# Shaping a Nanobody Interface with a Streptomyces Transferase

A helical tryptophan, surrounded by apolar side chains and a few glutamates, marked the site on the target, a 4'-phosphopantetheinyl transferase family protein from an unclassified Streptomyces. The binder was a nanobody, with three binding loops (CDR1 to CDR3) on a supporting framework.

Target sequence: ARLRHFGPLVFVPARDPGPRRGPPPGRPAVRGAAVHFSLSHSGDLVLLGLAARPLGVDVEARPAVSVADTVAGSLHPAEGGELAALPPEERPAAFARCWARKEAYLKGTGAGLAGGVARTYVGTGPAPASVPGWSLADVPVPPGFAAAVAVSVPPPLPRPE

Starting nanobody: EVQLVESGGGLVQAGGSLRLSCAASGSISDVMFWGWYRQAPGKQRVVVASISKYGDAIYSNSVKGRFTISRDNAKNTVYLQMNSLKPEDTAVYYCWLLDDDGIEYWGQGTQVTVSS

The two are predicted to dock like this:
Amino acid sequence: ARLRHFGPLVFVPARDPGPRRGPPPGRPAVRGAAVHFSLSHSGDLVLLGLAARPLGVDVEARPAVSVADTVAGSLHPAEGGELAALPPEERPAAFARCWARKEAYLKGTGAGLAGGVARTYVGTGPAPASVPGWSLADVPVPPGFAAAVAVSVPPPLPRPE
Amino acid sequence: EVQLVESGGGLVQAGGSLRLSCAASGSISDVMFWGWYRQAPGKQRVVVASISKYGDAIYSNSVKGRFTISRDNAKNTVYLQMNSLKPEDTAVYYCWLLDDDGIEYWGQGTQVTVSS
Repeated sequence: ARLRHFGPLVFVPARDPGPRRGPPPGRPAVRGAAVHFSLSHSGDLVLLGLAARPLGVDVEARPAVSVADTVAGSLHPAEGGELAALPPEERPAAFARCWARKEAYLKGTGAGLAGGVARTYVGTGPAPASVPGWSLADVPVPPGFAAAVAVSVPPPLPRPE
Repeated sequence: EVQLVESGGGLVQAGGSLRLSCAASGSISDVMFWGWYRQAPGKQRVVVASISKYGDAIYSNSVKGRFTISRDNAKNTVYLQMNSLKPEDTAVYYCWLLDDDGIEYWGQGTQVTVSS
């Protein structure tokens, strides 16, 4: 493969910045570079994500209208319904958004598709749905593509007494 | 360029079985979906079954429970096991592949004929 058009880079620092980064008495701490990465490419685009926690990224080209209809059954039933409610010319973009979100999530988890991971509702609309345990966001890319990033979210802190 | 070559078609009595194979050759990008369409005489080409790169299979209602799609990644091959064949399954069956660049590839077609 050769270097292709580089889309937006999703970058998340590997370190916790710490409350003392400003104060003069302490030395700045360099936090470990336990860096997770995920790579995706489509056409001339390459998407590289870096994060301090497990992540996945994905970029997808929009398919033809007939293809979007053919494969809608691979999505969550509500997502299939969303596609069916759109004008046909809008379905490829909505499918690509949805598929990129699912692929990013699945890459981040490392899980197989059986048993509902591919069936997690992520939505086909302008913004991804909430997915427990993960931060899921669309990544801006050139027209004709869709891209997404999923980053693992740490468990909530215990409630104070 | 990807080339798709179907095999396994033929003539079979109603109630019988056939297994179609489709082998991919050439430089293959990641496969998003792989599957089968069919075209009966005088009709539009319609989807029969598809399988995602993750193994999720979808079937048209007319073939659910009778047909099974599977793939063998080591052989770059997709299969369609067709059981309990009916005369209305008579068609040319086309292998279809969608890559992750959104490009579709089609096989040449293989004839399946189910006699009553």

All structures and binding changes were computed, not measured. Residues were numbered sequentially along each chain, without an antibody numbering scheme. Each variant was made from and compared with the working design, the best nanobody up to that point, and its replacements were carried forward only where stated.

## 1. Ser52→Ile

In a word, the prediction for Ser52→Ile was worse. This CDR2 serine had no steady target contact, and the variant could not be placed reliably, so the contacts left the loss unexplained.

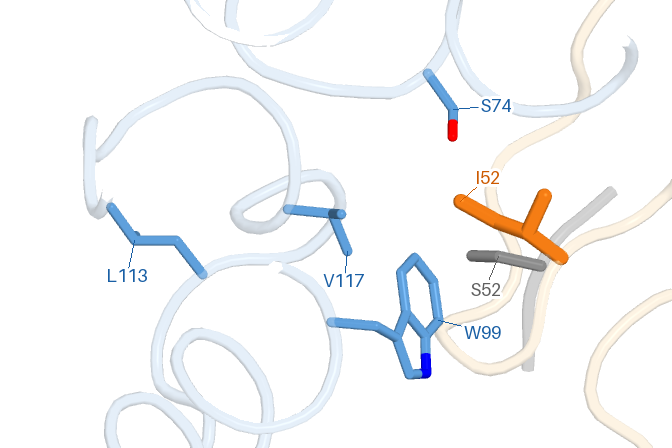
Ser52→Ile, with the old side chain in gray, the new one in orange, and target Ser74, Trp99, Leu113 and Val117 in blue. Only one of the repeated predictions is pictured each time, with dashes for its possible hydrogen bonds; a bond that most other predictions lack is treated as absent in the text.

## 2. Gly102→Glu and Glu104→Trp

Gly102→Glu with Glu104→Trp, both in CDR3, likely disfavored complex formation. Gly102 had grazed target Ala61, and Glu104 had rested against target Val67. The larger side chains may have been hard to accommodate, but no dependable arrangement emerged, and neither could be blamed alone.

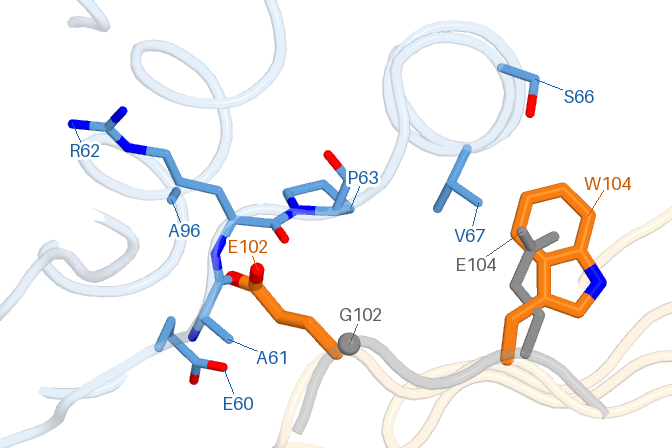
Gly102→Glu and Glu104→Trp, overlaid on the earlier pose near target Ala61, Pro63 and Val67.

## 3. Asp56→Asn and Leu98→Val

With Asp56→Asn in CDR2 and Leu98→Val in CDR3, predicted binding went down. Asp56 had brushed target Ala118, while Leu98 had lain against target Val67. One replacement removed a charge and the other shortened an apolar side chain, but the uncertain structure did not show which mattered.

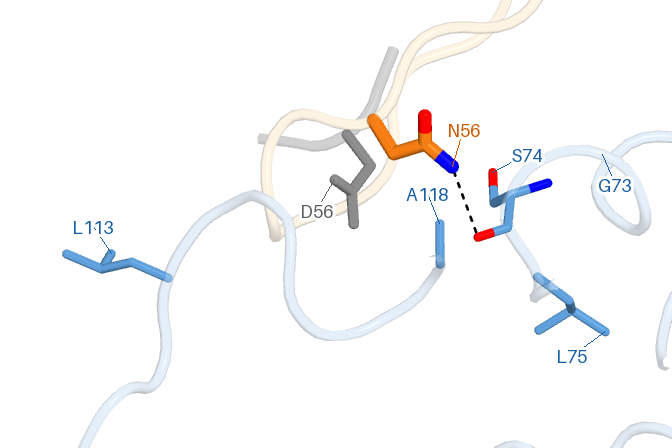
Asp56→Asn near target Ser74, Leu113 and Ala118.

## 4. Phe33→Tyr

When Phe33→Tyr was modeled, it appeared to impair binding greatly. This CDR1 ring had nestled among target Val71, Ser74, Phe95 and Trp99. The variant's placement was unresolved, but a hydroxyl may have been costly in such largely apolar surroundings, where it could lose water without gaining a partner.

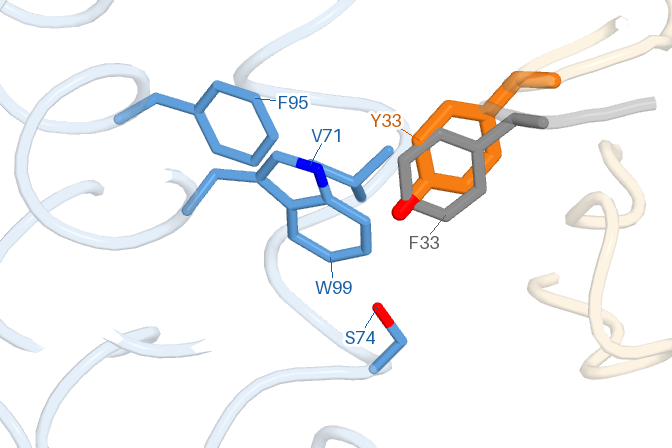
Phe33→Tyr among target Val71, Ser74, Phe95 and Trp99.

## 5. Phe33→His and Tyr54→Ala

The variant with Phe33→His and Tyr54→Ala was expected to bind far more weakly than the working design, and it had no convincing docked structure. Histidine offered target Phe95 and Trp99 a smaller, more polar ring. Alanine removed a CDR2 side chain that had hydrogen-bonded to target Glu103 and leaned on target Leu106. Either could have caused the loss.

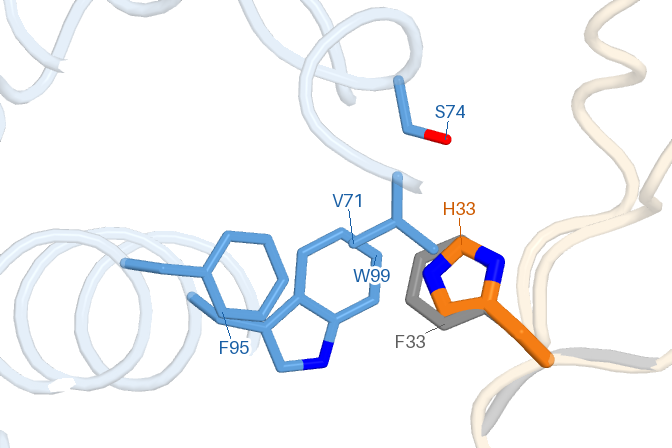
Phe33→His, overlaid on the earlier pose among target Val71, Phe95 and Trp99.

## 6. Phe33→Lys

The computed verdict on Phe33→Lys was much worse. Although its new contacts could not be assigned, a flexible, charged chain was probably a poor substitute for a flat ring beside the target's aromatic residues.

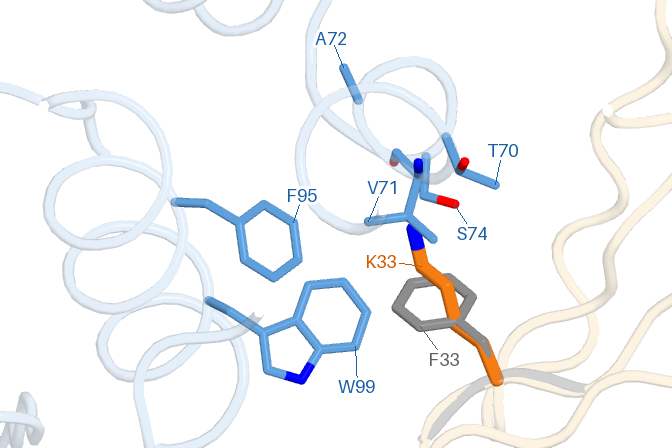
Phe33→Lys, overlaid on the earlier pose near target Val71, Ser74, Phe95 and Trp99.

## 7. Met32→Lys and Gly102→Ala

Met32→Lys with Gly102→Ala was predicted to favor complex formation strongly. In CDR1, lysine preserved methionine's contact with target Trp99 and added a salt bridge to target Glu60. Lysine can do both because its charge sits at the end of a long hydrocarbon stem.

In CDR3, alanine settled against target Ala61 and Pro63, where glycine had only skimmed the former. Both changes were plausible contributors, and their shares could not be separated. Both entered the working design.

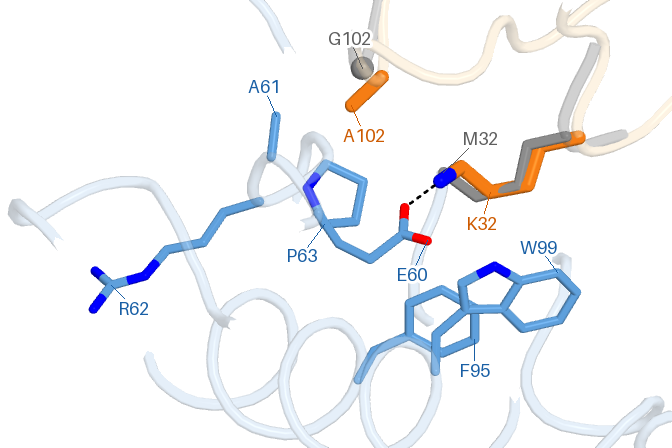
Met32→Lys and Gly102→Ala with target Glu60, Ala61, Pro63 and Trp99.

## 8. Leu98→Val

With Leu98→Val alone, predicted binding went up, and the replacement was retained. Valine met target Val67 as leucine had, while binder Phe33 lost its contact with target Ser74, so the contacts did not explain the gain. The result cast suspicion on Asp56→Asn in variant 3, although the background had since changed.

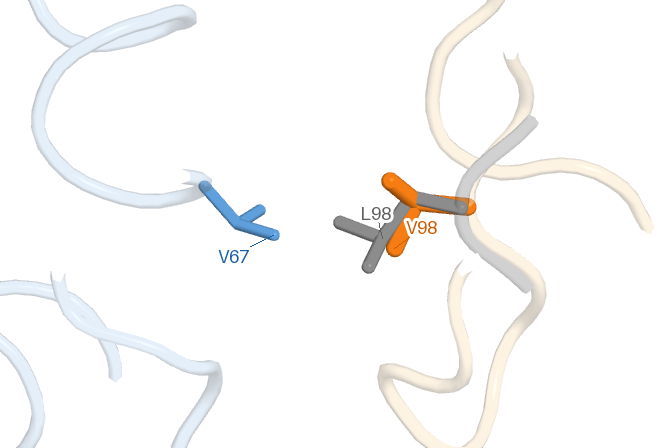
Leu98→Val beside target Val67.

## 9. Tyr54→Ser and Asp56→Asn

Modeled together, Tyr54→Ser and Asp56→Asn appeared to impair binding severely. In the working design, Tyr54 engaged target Glu103, Leu106 and Val117, and Asp56 lay against target Ser74. No trustworthy complex was obtained. Losing the ring, the charge or both could have weakened this stretch of CDR2.

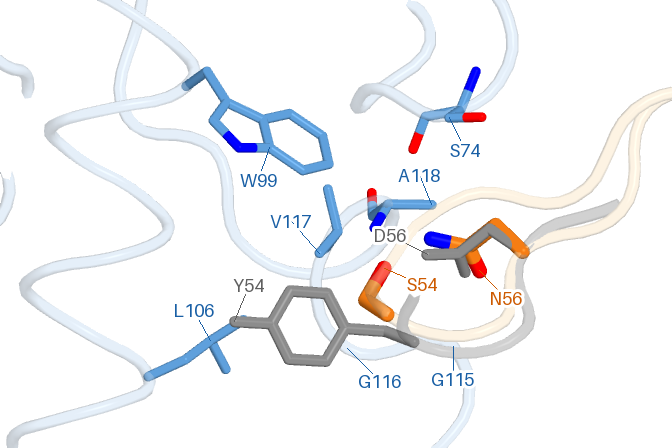
Tyr54→Ser and Asp56→Asn, overlaid on the earlier pose near target Ser74, Leu106 and Val117.

## 10. Ile58→Gly and Val98→Pro

Much weaker binding was expected from Ile58→Gly with Val98→Pro. Ile58 in CDR2 had covered target Val71, Gly73 and Ser74, whereas glycine scarcely reached the last two. Proline still met target Val67, but binder Asp101 lost its hydrogen bonds to target Ser42 and Gly43, and binder Ala102 left target Ala61.

New contacts from binder Asp56 to target Gly116, Val117 and Ala118 did not compensate. Lost apolar surface and a constrained CDR3 backbone were both possible causes.

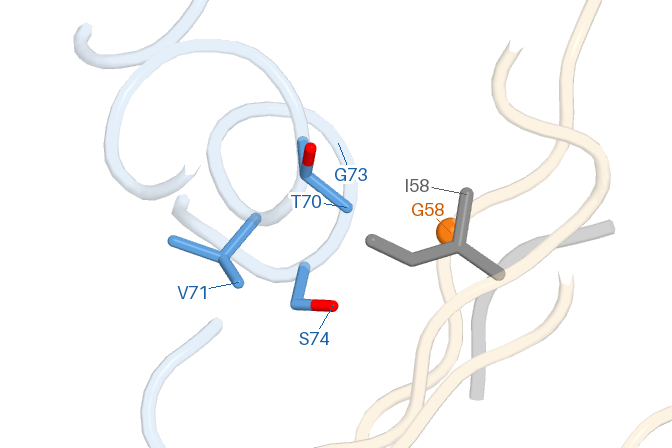
Ile58→Gly beside target Val71, Gly73 and Ser74.

## 11. Ser52→Arg and Ile58→Tyr

In short, Ser52→Arg with Ile58→Tyr was predicted to be far worse. Ser52 now lightly touched target Ser74 and Trp99, and Ile58 abutted the same serine. Enlarging both may have crowded this region, though the variant's position was too uncertain to confirm it.

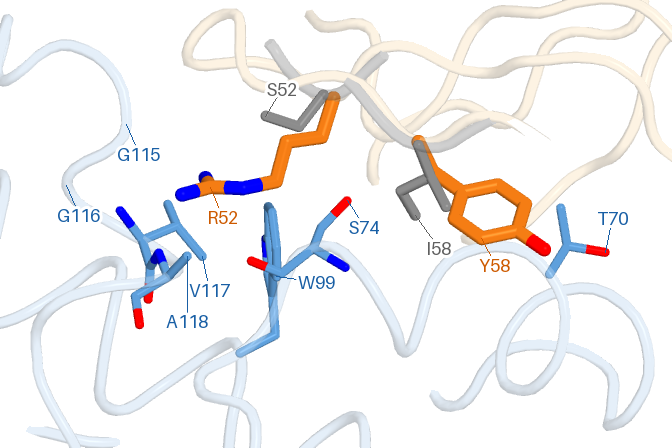
Ser52→Arg and Ile58→Tyr, overlaid on the earlier pose near target Thr70, Ser74 and Trp99.

## 12. Ile103→Asp

Ile103→Asp likely left complex formation about unchanged. Neither side chain at this CDR3 position made steady contact with the target, which may explain why a new charge mattered so little. The working design kept isoleucine.

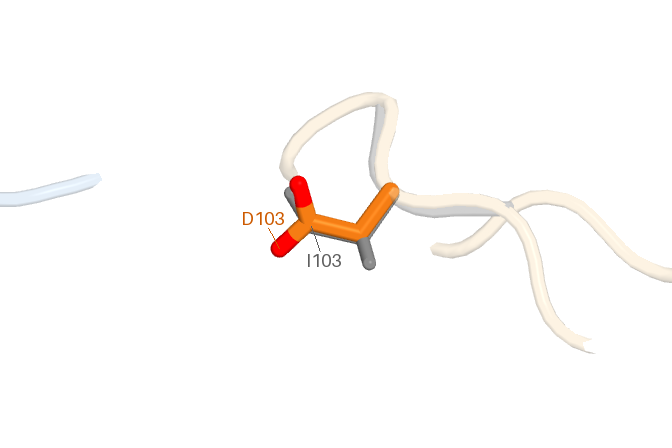
Ile103→Asp, with no target residue near enough to be drawn.

## 13. Asp56→Glu

With Asp56→Glu, predicted binding stayed roughly level. The longer acid preserved the contact with target Ser74 and added a hydrogen bond to the backbone of target Ala118. The cost of ordering a more flexible side chain may have offset that bond. Aspartate was kept.

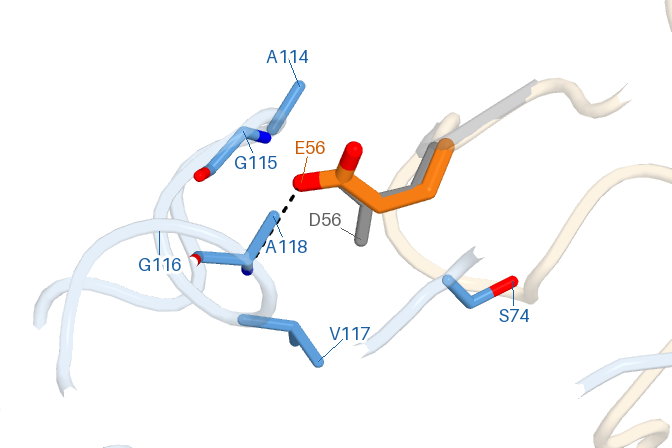
Asp56→Glu near target Ser74, Val117 and Ala118.

## 14. Phe33→Tyr and Tyr54→Val

In the model, Phe33→Tyr with Tyr54→Val appeared to impair binding greatly, and no reliable geometry was found. The first replacement had already been damaging alone. Valine, unable to reproduce tyrosine's hydrogen bond to target Glu103, may have added to the loss.

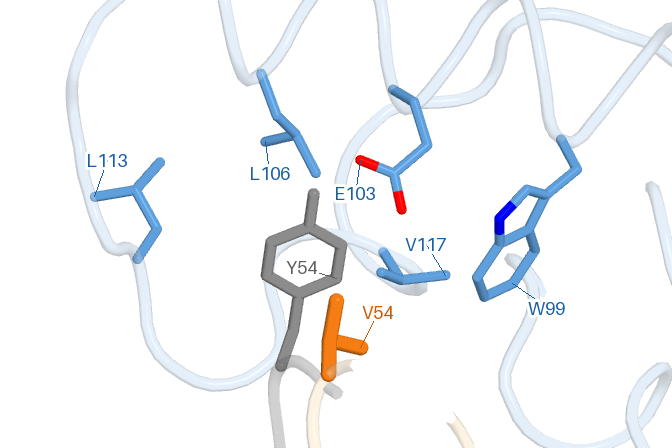
Tyr54→Val near target Glu103, Leu106 and Val117.

## 15. Tyr54→Met

The Tyr54→Met variant was expected to bind far less tightly than the working design. Methionine lay against target Trp99, Glu103 and Leu106, but gave up the hydrogen bond to that glutamate and the contact with target Val117. Binder Asp101 also lost its bond to target Ser42, and binder Ala102 its contact with target Ala61. Apolar bulk alone seemed unable to replace a rigid ring bearing a hydroxyl.

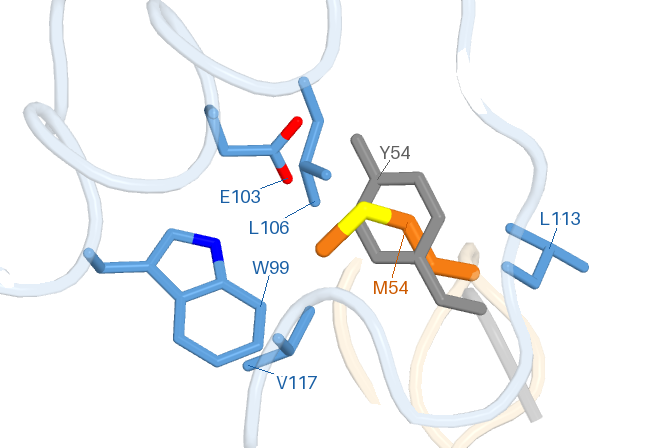
Tyr54→Met among target Trp99, Glu103, Leu106 and Val117.

## 16. Asp56→Ser

For Asp56→Ser, the one-word prediction was worse. Serine only grazed target Ser74, against which aspartate had sat firmly. Since glutamate had been tolerated, the position appeared to benefit from reach, negative charge or both.

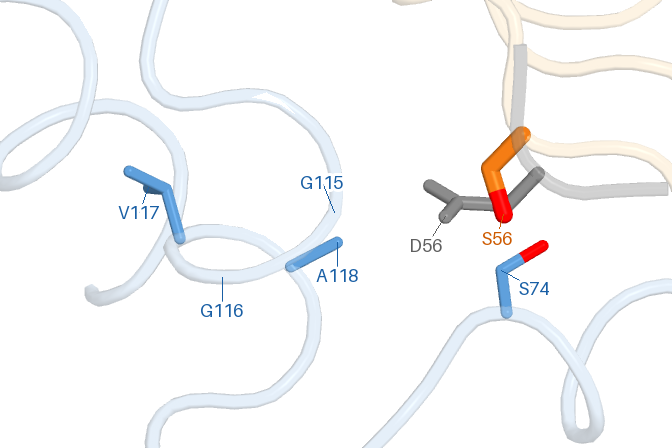
Asp56→Ser near target Ser74, Gly116 and Ala118.

## 17. Ile58→Trp and Trp96→Phe

Ile58→Trp with Trp96→Phe was computed to disfavor complex formation strongly. Binder position 58 retained only target Gly73, and the smaller CDR3 ring at position 96 kept target Thr70 but lost target Val67 and Val71. The CDR3 hydrogen bond to target Ser42 and contact with target Ala61 also disappeared.

Binder Phe33 and Ser50 gained contacts with target Ser74, and binder Asp56 with target Gly116. These apparently could not offset the losses, for which neither replacement could be singled out.

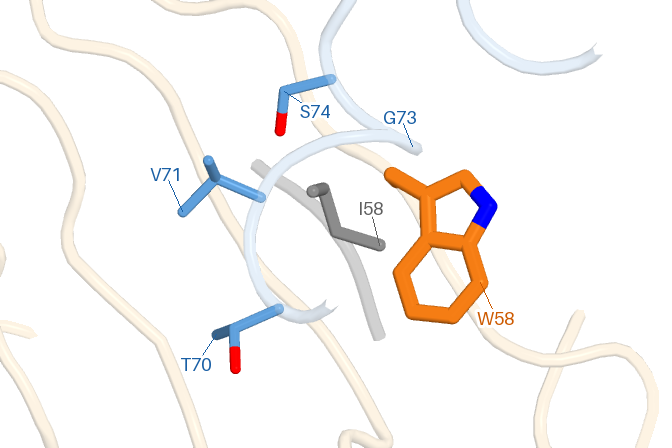
Ile58→Trp beside target Thr70, Val71, Gly73 and Ser74.

## 18. Phe33→Tyr

When Phe33→Tyr was made in the current working design, predicted binding fell sharply. Tyrosine kept the ring's contacts with target Val71, Phe95 and Trp99 and added target Val67, while binder Ala102 lost target Ala61. The hydroxyl made no hydrogen bond to the target, consistent with the burial penalty suggested for variant 4.

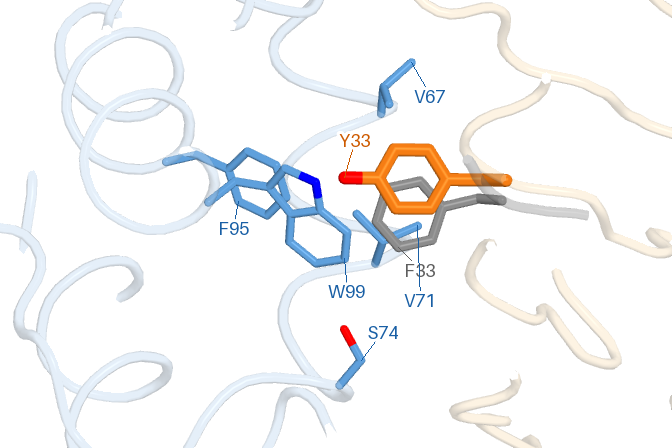
Phe33→Tyr among target Val67, Val71, Phe95 and Trp99.

## What the predictions favored

The best design was variant 8, carrying Met32→Lys, Leu98→Val and Gly102→Ala. It was predicted to bind far better than the starting nanobody, with moderate confidence in its modeled interface.

Final nanobody: EVQLVESGGGLVQAGGSLRLSCAASGSISDVKFWGWYRQAPGKQRVVVASISKYGDAIYSNSVKGRFTISRDNAKNTVYLQMNSLKPEDTAVYYCWLVDDDAIEYWGQGTQVTVSS

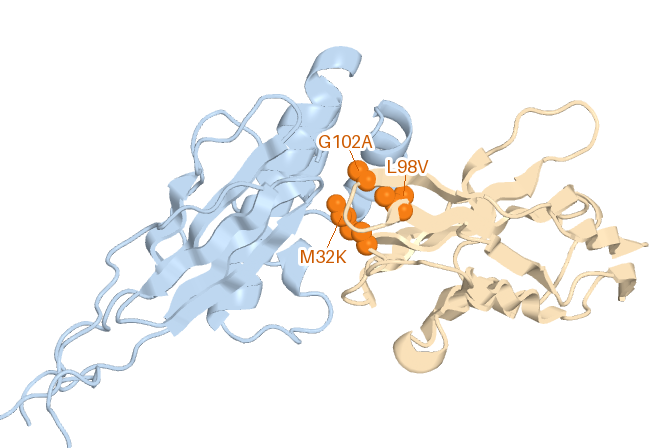
The final complex, with the target in pale blue, the binder in pale orange and the side chains that differ from the start as orange spheres.

The predictions favored an apolar center, with binder Phe33 against target Val71, Phe95 and Trp99. Binder Ile58, Trp96 and a compact Val98 covered the target's helical surface from Val67 to Ser74. Framework Tyr37 and Val47 met target Thr70, but were never varied.

Around this center, the favored design answered the target's acids. Binder Lys32 paired with target Glu60, while binder Tyr54 and the untested Lys53 engaged target Glu103. In CDR3, a small Ala102 fitted against target Ala61 and Pro63, and Asp101, also untested, hydrogen-bonded to target Ser42 and Gly43. Either acid served at binder position 56.

The clearest changes to avoid in the binder were added polarity at position 33, loss of tyrosine at 54, isoleucine at 52 and serine at 56. Glycine or a large aromatic at 58 also fared badly, though only in paired replacements. Extra contacts alone did not ensure better predicted binding.